# Designing a nanobody against UPF0102 protein OP10G_1711

The target, OP10G_1711 from Fimbriimonadaceae: MPNLRSVGRLAEDRAADFLIQEGFTIVTRRYKARHGELDLIALEGDLLVFVEVKERRKAGYVPEESIGDAKRRSLFLAGQQYLADVEEPEREVRFDLITIDADGLRHYRDILSE

The starting nanobody, numbered sequentially rather than by an antibody scheme: QVQLVETGGGLVQPGGSLRLSCTASGFTSRIPYMTWYRQAPGKQRELVAVIALESGSTNYTDSVRGRFTISRDNTKNMVYLQMNSLKPEDTAVYYCNVNRGRSWGQGTQVTVSS

Structure prediction before any mutation:
Amino acid sequence: MPNLRSVGRLAEDRAADFLIQEGFTIVTRRYKARHGELDLIALEGDLLVFVEVKERRKAGYVPEESIGDAKRRSLFLAGQQYLADVEEPEREVRFDLITIDADGLRHYRDILSE
Amino acid sequence: QVQLVETGGGLVQPGGSLRLSCTASGFTSRIPYMTWYRQAPGKQRELVAVIALESGSTNYTDSVRGRFTISRDNTKNMVYLQMNSLKPEDTAVYYCNVNRGRSWGQGTQVTVSS
């Protein structure tokens, strides 16, 4: 199997650095849940934010499409497992997306809200 | 079960320093971060500082940035708040917490008075 860790790690590092500059605190990276994973878990003040990171290297790529239903469900379940692990199952959380491509980094807030 | 004990408060003149300590016990779950809060008379409890225990990252509310330092000793369940250049506005009861949990200690009073 090709090792995708080195590519994803660089994008996650850039996303983490961006969030830190924006005043977030990164509390967990690459949290592994039973049926998925969370790339970054951060605090914006007291708000817990789960951040998905996507990278494309090709210049001129069109903006990211919305996250598909299967990925949305996986992110939601992983978030619930994290909240159970820290004994806060009713805690309010937010899911964000960071995209990185040749045109730069974009931060999309609250991507799992209806 | 979770017990939090804050110590190190006291009366100090403006410009002075204090070091607060937080001992935490009774945890059976993951502890990704610890926080200090404060509550002045007639005000709501506010975040002061956070430390991510896995990454070592820290963050501070703007009013204390550059004056306060949160740190953890090698026991991993003990957290400190070094408070320098204290101002009367820092007068409050200081509390620590784990994972934004519902259990709170009695806090430690800090009074900055000329």

Every structure and binding change here is a computer prediction, not a lab measurement.

## The binder loops facing the target's strands

Does mutating the binder's alanine 52 to aspartate, serine 55 to tyrosine, serine 57 to arginine and arginine 100 to asparagine cost us predicted binding? Yes, a great deal, and the variant has no reliable docked position. In the starting design, our template, Ala52 rests on target Val27 and Arg100 lies against target Asp46 and Arg91. Putting a charge beside valine and removing one beside aspartate could both hurt.

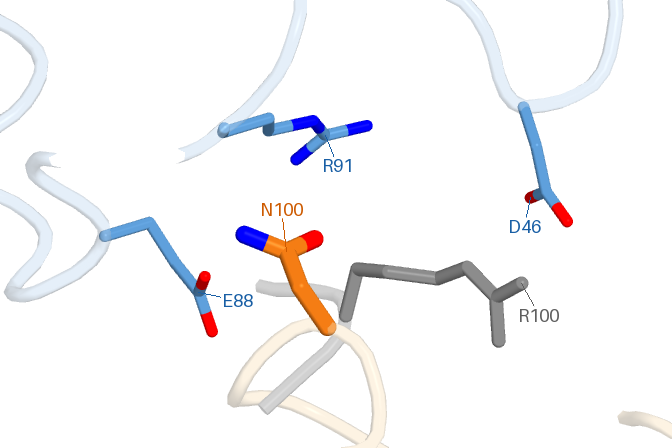
Arginine 100 to asparagine, overlaid on the template pose near target Asp46, Glu88 and Arg91, with the old side chain gray, the new one orange and target residues blue. In every panel, a dashed line is a polar contact in that particular model; only those that persist from model to model count as bonds in the text.

Would ordering tyrosine 33 to aspartate with asparagine 59 to threonine give me a better binder? No, a much worse one is predicted, with no dependable pose. Tyr33 in CDR1 covers target Val27 and Leu43 and hydrogen-bonds to target Arg91, while Asn59 in CDR2 bonds to target Thr25 and the Gly23 backbone. Aspartate likely suits that greasy patch poorly, and threonine may be too short to make both bonds.

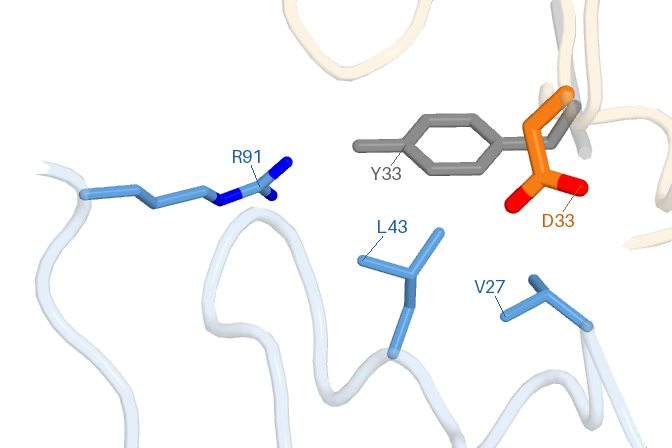
Tyrosine 33 to aspartate, overlaid on the template pose by target Val27, Leu43 and Arg91.

Quick sanity check on tyrosine 33 to glutamine, alanine 52 to valine, arginine 100 to serine and arginine 102 to tyrosine: gain, loss or wash? A large predicted loss. The docking is too uncertain to read, but the variant gives up the ring over target Val27 and Leu43 and two positive charges near acidic target loops.

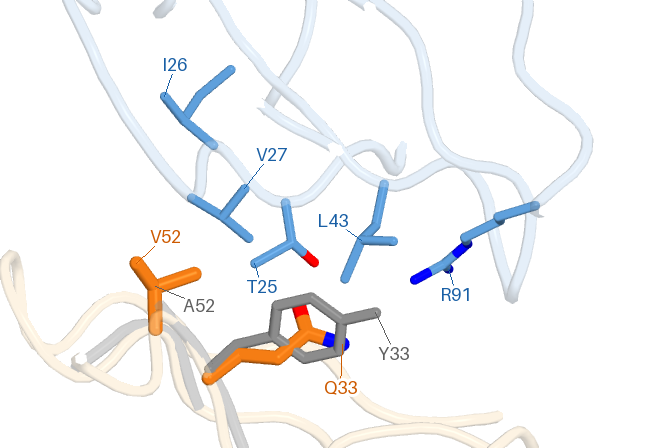
Tyrosine 33 to glutamine and alanine 52 to valine, overlaid on the template pose near target Val27, Leu43 and Arg91.

I need a binder at least as good as the template. Does arginine 30 to lysine, valine 50 to leucine, alanine 52 to asparagine and asparagine 59 to lysine clear that bar? No, it is predicted to fall far short and finds no convincing pose. Val50, Ala52 and Asn59 sit along target Thr25 and Val27. Larger side chains may crowd that strand, and lysine cannot copy asparagine's ability to both donate and accept hydrogen bonds.

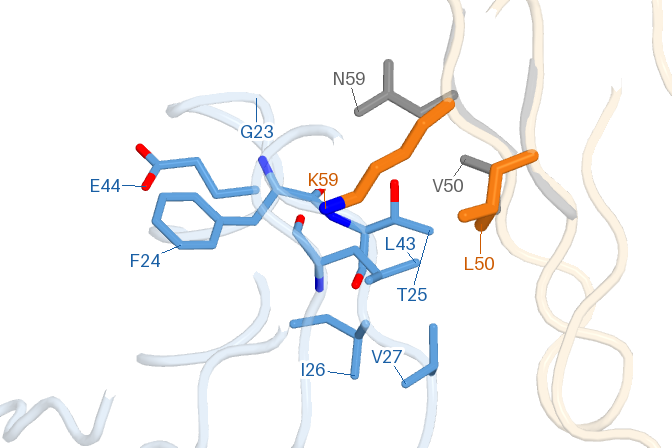
Asparagine 59 to lysine and valine 50 to leucine, overlaid on the template pose near target Gly23, Thr25 and Val27.

Do tyrosine 33 to asparagine, asparagine 59 to tyrosine, arginine 100 to tryptophan and glycine 101 to tyrosine cost us anything? Yes, predicted binding drops sharply, and the placement is unreliable. The side chains meeting target Val27, Thr25 and Asp46 all change at once, so no single mutation can be blamed.

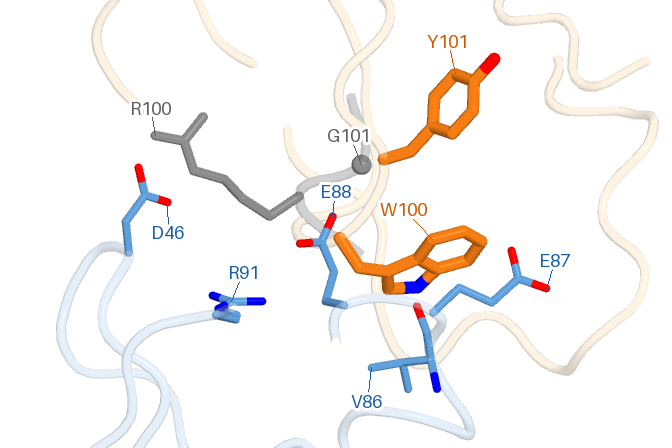
Arginine 100 to tryptophan and glycine 101 to tyrosine, overlaid on the template pose near target Asp46, Glu88 and Arg91.

Would arginine 30 to aspartate, proline 32 to threonine, alanine 52 to serine and arginine 100 to leucine be a better order? No, the model expects a far worse binder and cannot settle on a pose. Pro32 had leaned on target Val86. Losing two arginines and adding an aspartate also makes the binder more negative, probably a poor match for target Asp46 and Asp85.

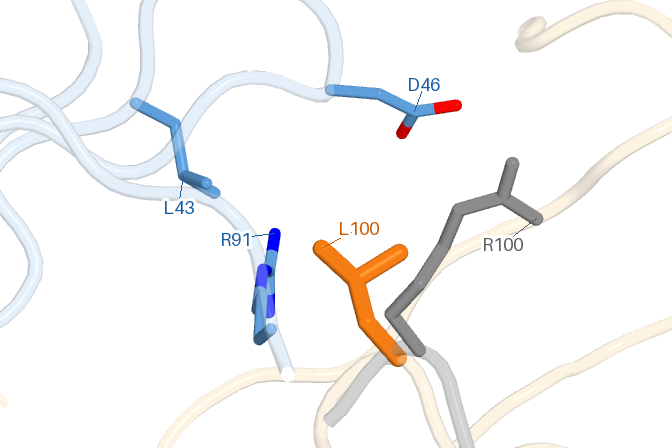
Arginine 100 to leucine, overlaid on the template pose near target Leu43, Asp46 and Arg91.

Is arginine 30 to alanine with alanine 52 to methionine a gain, a loss or a wash? A large predicted loss, again without a trustworthy pose. Arg30 only grazes the target, whereas Ala52 sits directly against target Val27. Methionine may not fit there, though Arg30 could matter in ways its contacts don't show.

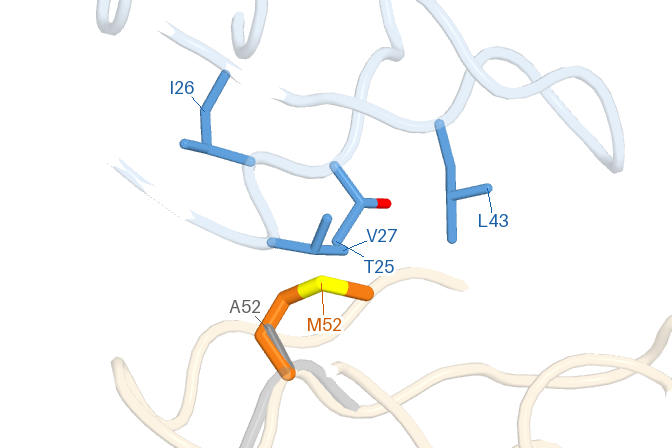
Alanine 52 to methionine, overlaid on the template pose near target Thr25, Ile26 and Val27.

## The target's helix end and acidic loop

Does glycine 101 to asparagine at least match the template? Yes, it surpasses it in the prediction and becomes the new template. Both residues only brush target Glu88, so the contacts don't explain the gain. Replacing a flexible glycine might steady CDR3.

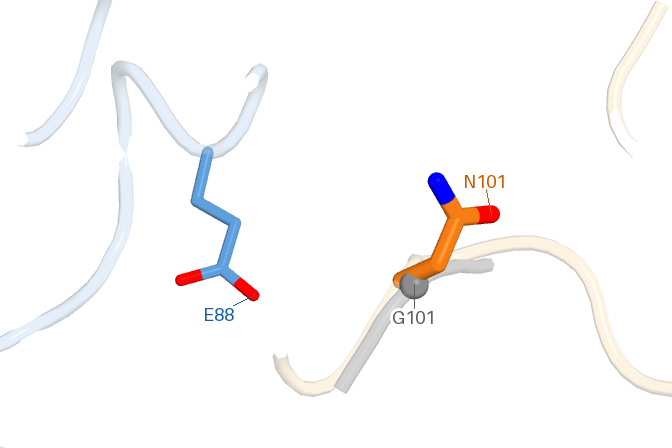
Glycine 101 to asparagine beside target Glu88.

Do we pay for threonine 28 to valine, serine 29 to leucine, asparagine 99 to leucine and arginine 100 to asparagine? Yes, heavily, in predicted binding. The binder loses hydrogen bonds from Thr28 to target Glu87, Ser29 to the target Asp85 backbone, and the Asn99 backbone to target Arg91. Arg100's salt bridge with target Asp46 goes too. Leu99 touches target Val86 and Glu88, and CDR2 gains hydrogen bonds, but these apparently cannot replace the polar network.

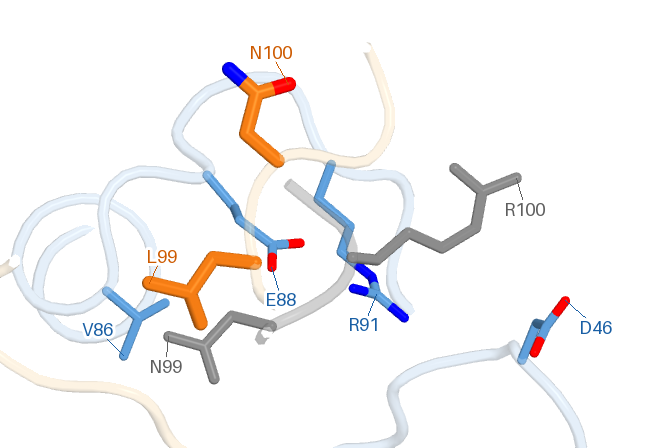
Asparagine 99 to leucine and arginine 100 to asparagine near target Asp46, Val86, Glu88 and Arg91.

Would ordering proline 32 to phenylalanine with serine 57 to arginine get me a better binder? Yes, a better one is predicted, and both mutations join the template. Proline reached only target Val86, while Phe32 nestles among target Val27, Thr28, Tyr31, Tyr82 and Val86, a largely hydrophobic pocket suited to a ring. Arg57 newly meets target Ile20. Elsewhere, binder Glu54 bonds to target Thr28, and Arg102 trades a salt bridge with target Glu90 for contacts with Glu87 and Glu88. The ring is an appealing explanation, but the two mutations share the credit.

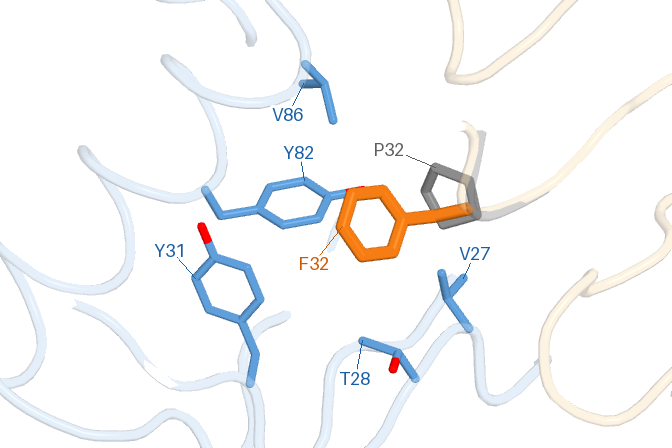
Proline 32 to phenylalanine among target Val27, Thr28, Tyr31, Tyr82 and Val86.

Quick check on arginine 102 to serine: gain, loss or wash? A large predicted loss. Arg102 lies along target Glu88, forms a salt bridge with it and hydrogen-bonds to the target Glu87 backbone. Serine keeps only hydrogen bonds to Glu88, and Phe32 slips off target Val27. This loop seems to need arginine's reach and charge.

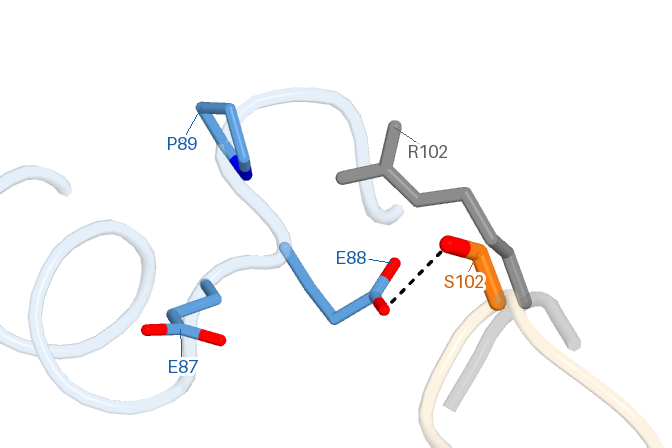
Arginine 102 to serine beside target Glu87, Glu88 and Pro89.

Does glutamate 54 to asparagine with arginine 102 to asparagine hold the template's level? No, it is modelled far below it, with no secure pose. Neutral Asn102 cannot form a salt bridge with target Glu88, and the shorter Asn54 may miss target Thr28.

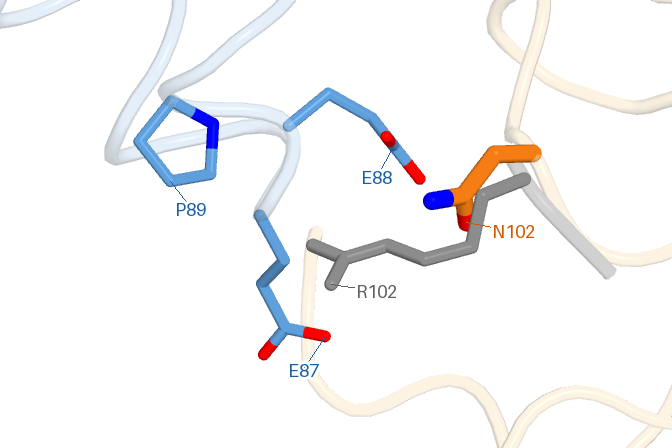
Arginine 102 to asparagine, overlaid on the template pose by target Glu87, Glu88 and Pro89.

Does asparagine 99 to phenylalanine cost us anything? Yes, the predicted loss is large and the docking becomes uncertain. Asn99 sits against target Val86, with its backbone bonded to target Arg91. Leucine here also accompanied a large loss, so a bulky hydrophobic side chain may disturb that arrangement.

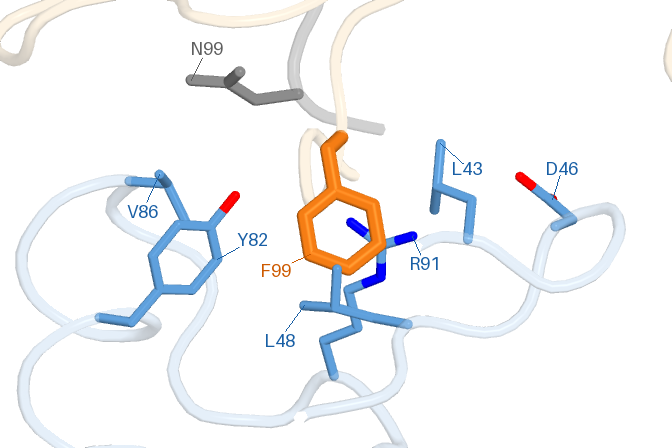
Asparagine 99 to phenylalanine, overlaid on the template pose near target Leu43, Tyr82, Val86 and Arg91.

## CDR1, CDR2 and the pocket around target Tyr82

Would glutamate 54 to leucine buy me a better binder? No, a much worse one is expected. Leucine cannot make glutamate's hydrogen bond to target Thr28 and holds no lasting contact. Phe32 also loses target Val27, and Arg102 no longer lies snugly on target Glu88, suggesting that this bond helps seat the whole binder.

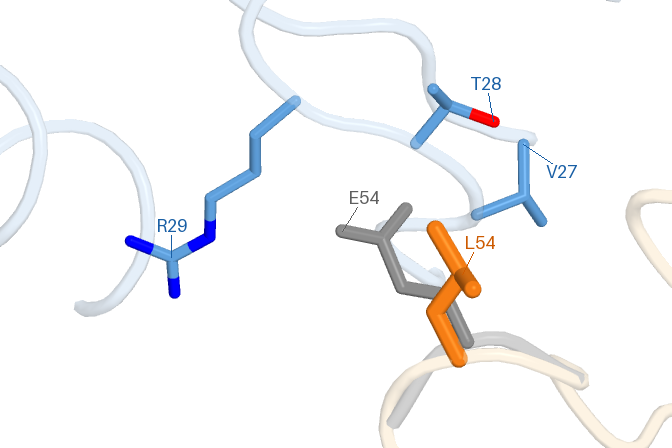
Glutamate 54 to leucine near target Val27, Thr28 and Arg29.

What about serine 29 to arginine, alanine 52 to threonine, leucine 53 to serine and serine 55 to asparagine: gain, loss or wash? A predicted gain, and all four enter the template. Ser29 had only skimmed the target's helix end, whereas binder Arg29 lies against target Asp85 and forms a salt bridge with Glu87. Thr52 touches lightly, and binder positions 53 and 55 make no lasting contact before or after. The charge pairing is the likeliest cause, though it is not tested alone.

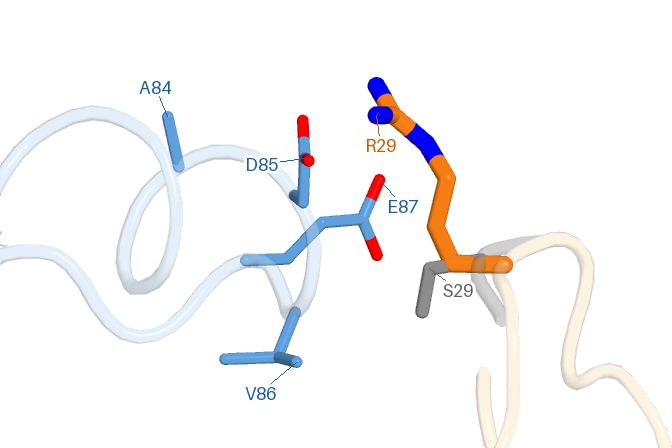
Serine 29 to arginine near target Asp85, Val86 and Glu87.

Does threonine 52 to valine, asparagine 59 to histidine, asparagine 101 to tyrosine and arginine 102 to glutamine meet the template's standard? No, it misses by a wide predicted margin and lacks a credible pose. Glutamine removes the charge facing target Glu88, already a sensitive spot, and histidine may not reproduce Asn59's bonds to target Gly23 and Thr25.

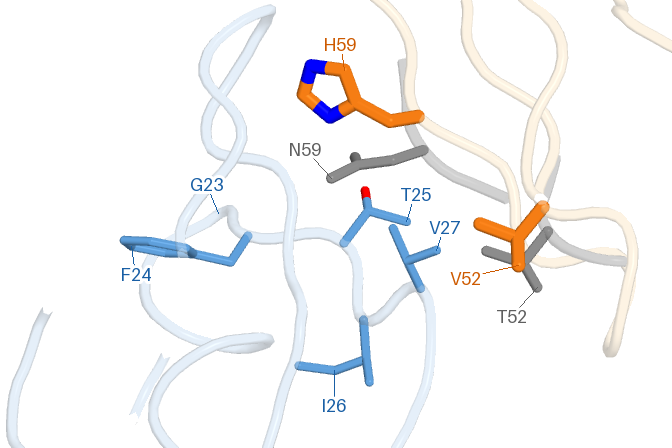
Asparagine 59 to histidine and threonine 52 to valine along target Gly23 through Val27.

Is there a price for phenylalanine 32 to leucine, tyrosine 33 to arginine, asparagine 59 to glycine and arginine 102 to leucine? Yes, a steep one in predicted binding, with no clear docking. Both CDR1 rings over target Val27 disappear, along with the side chains bonding to target Thr25 and Glu88. Arg33 might also repel target Arg91.

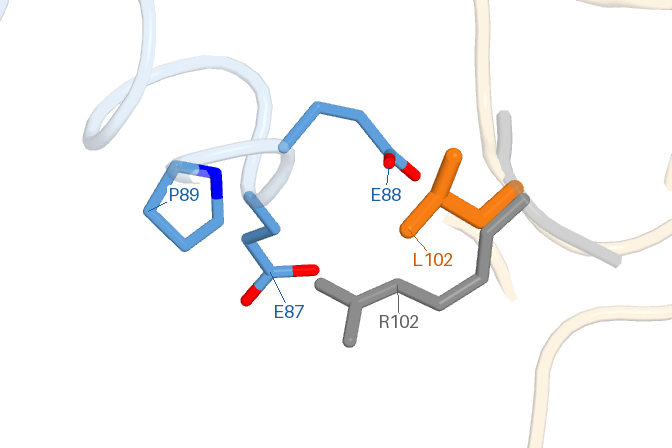
Arginine 102 to leucine, overlaid on the template pose by target Glu87, Glu88 and Pro89.

Would ordering arginine 29 to tyrosine, phenylalanine 32 to methionine, tyrosine 33 to phenylalanine and arginine 102 to lysine improve my binder? No, it is predicted to be far worse. Tyr29 touches target Glu87 without a salt bridge. Met32 keeps target Tyr82 and Val86 and adds Leu48, but leaves Val27, Thr28 and Tyr31. Phe33 retains only target Leu43, lacking the hydroxyl to bond with Arg91. Lys102 has no stable contact, hinting that charge alone cannot stand in for arginine.

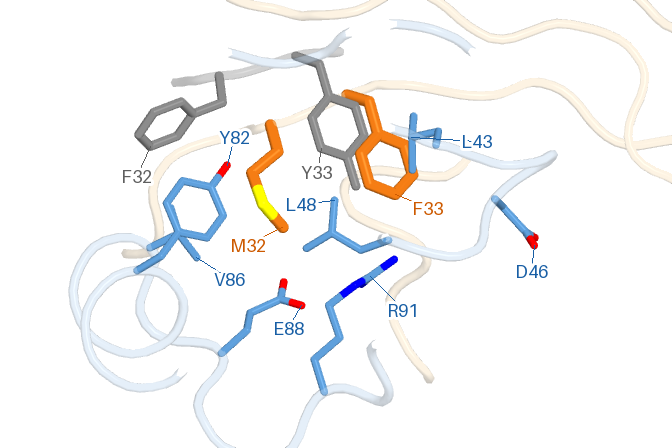
Phenylalanine 32 to methionine and tyrosine 33 to phenylalanine near target Leu43, Leu48, Tyr82, Val86 and Arg91.

Quick sanity check on phenylalanine 32 to aspartate with arginine 57 to methionine: gain, loss or wash? A predicted loss, though a more moderate one. Asp32 keeps target Val27 and hydrogen-bonds to Tyr82, but gives up Thr28, Tyr31 and Val86, and binder Val50 leaves target Leu43. Met57 spreads over target Ile20, Thr25 and Ile26, and binder Arg29 adds a salt bridge with target Asp85. Those gains may cushion the cost of putting a small charged residue in the pocket.

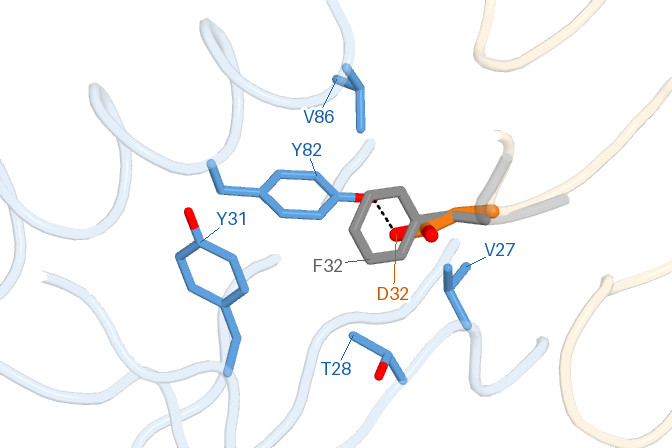
Phenylalanine 32 to aspartate among target Val27, Thr28, Tyr31, Tyr82 and Val86.

## What this target wants

The best design carries Arg29, Phe32, Thr52, Ser53, Asn55, Arg57 and Asn101. It is predicted to bind far better than the start, with a confidently modelled interface.

Its sequence: QVQLVETGGGLVQPGGSLRLSCTASGFTRRIFYMTWYRQAPGKQRELVAVITSENGRTNYTDSVRGRFTISRDNTKNMVYLQMNSLKPEDTAVYYCNVNRNRSWGQGTQVTVSS

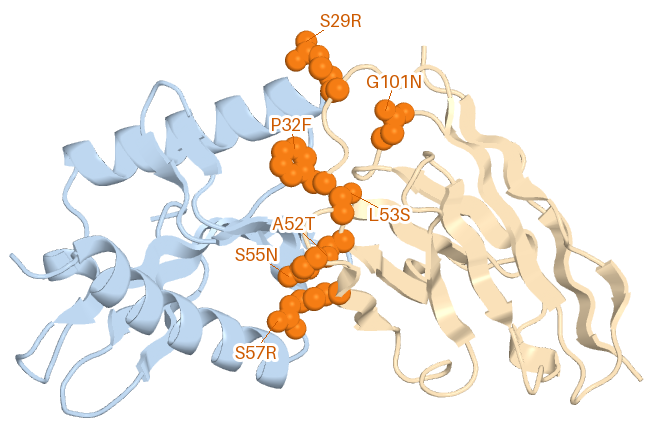
The final complex, with the target pale blue, the binder pale orange and side chains that differ from the start as orange spheres.

The predictions favor an aromatic center: binder Phe32 in the pocket around target Tyr82, and Tyr33 covering target Val27 and Leu43 while bonding to Arg91. Around it they favor arginines at binder positions 29, 100 and 102, paired with target Glu87, Asp46 and Glu88 respectively.

They also favor keeping the hydrogen bonds from binder Glu54 to target Thr28, Asn59 to target Gly23 and Thr25, and framework Tyr37 to target Asp46. Binder Leu47 and Val50 add nonpolar contact with target Gly45 and Leu43.

Single mutations give the firmest evidence: the predictions prefer asparagine to glycine at binder position 101, and disfavor serine at 102, leucine at 54 and phenylalanine at 99. Combined mutations suggest, less certainly, keeping position 52 small and avoiding the loss of the CDR1 rings or of the positive charges that face the target's acidic loops.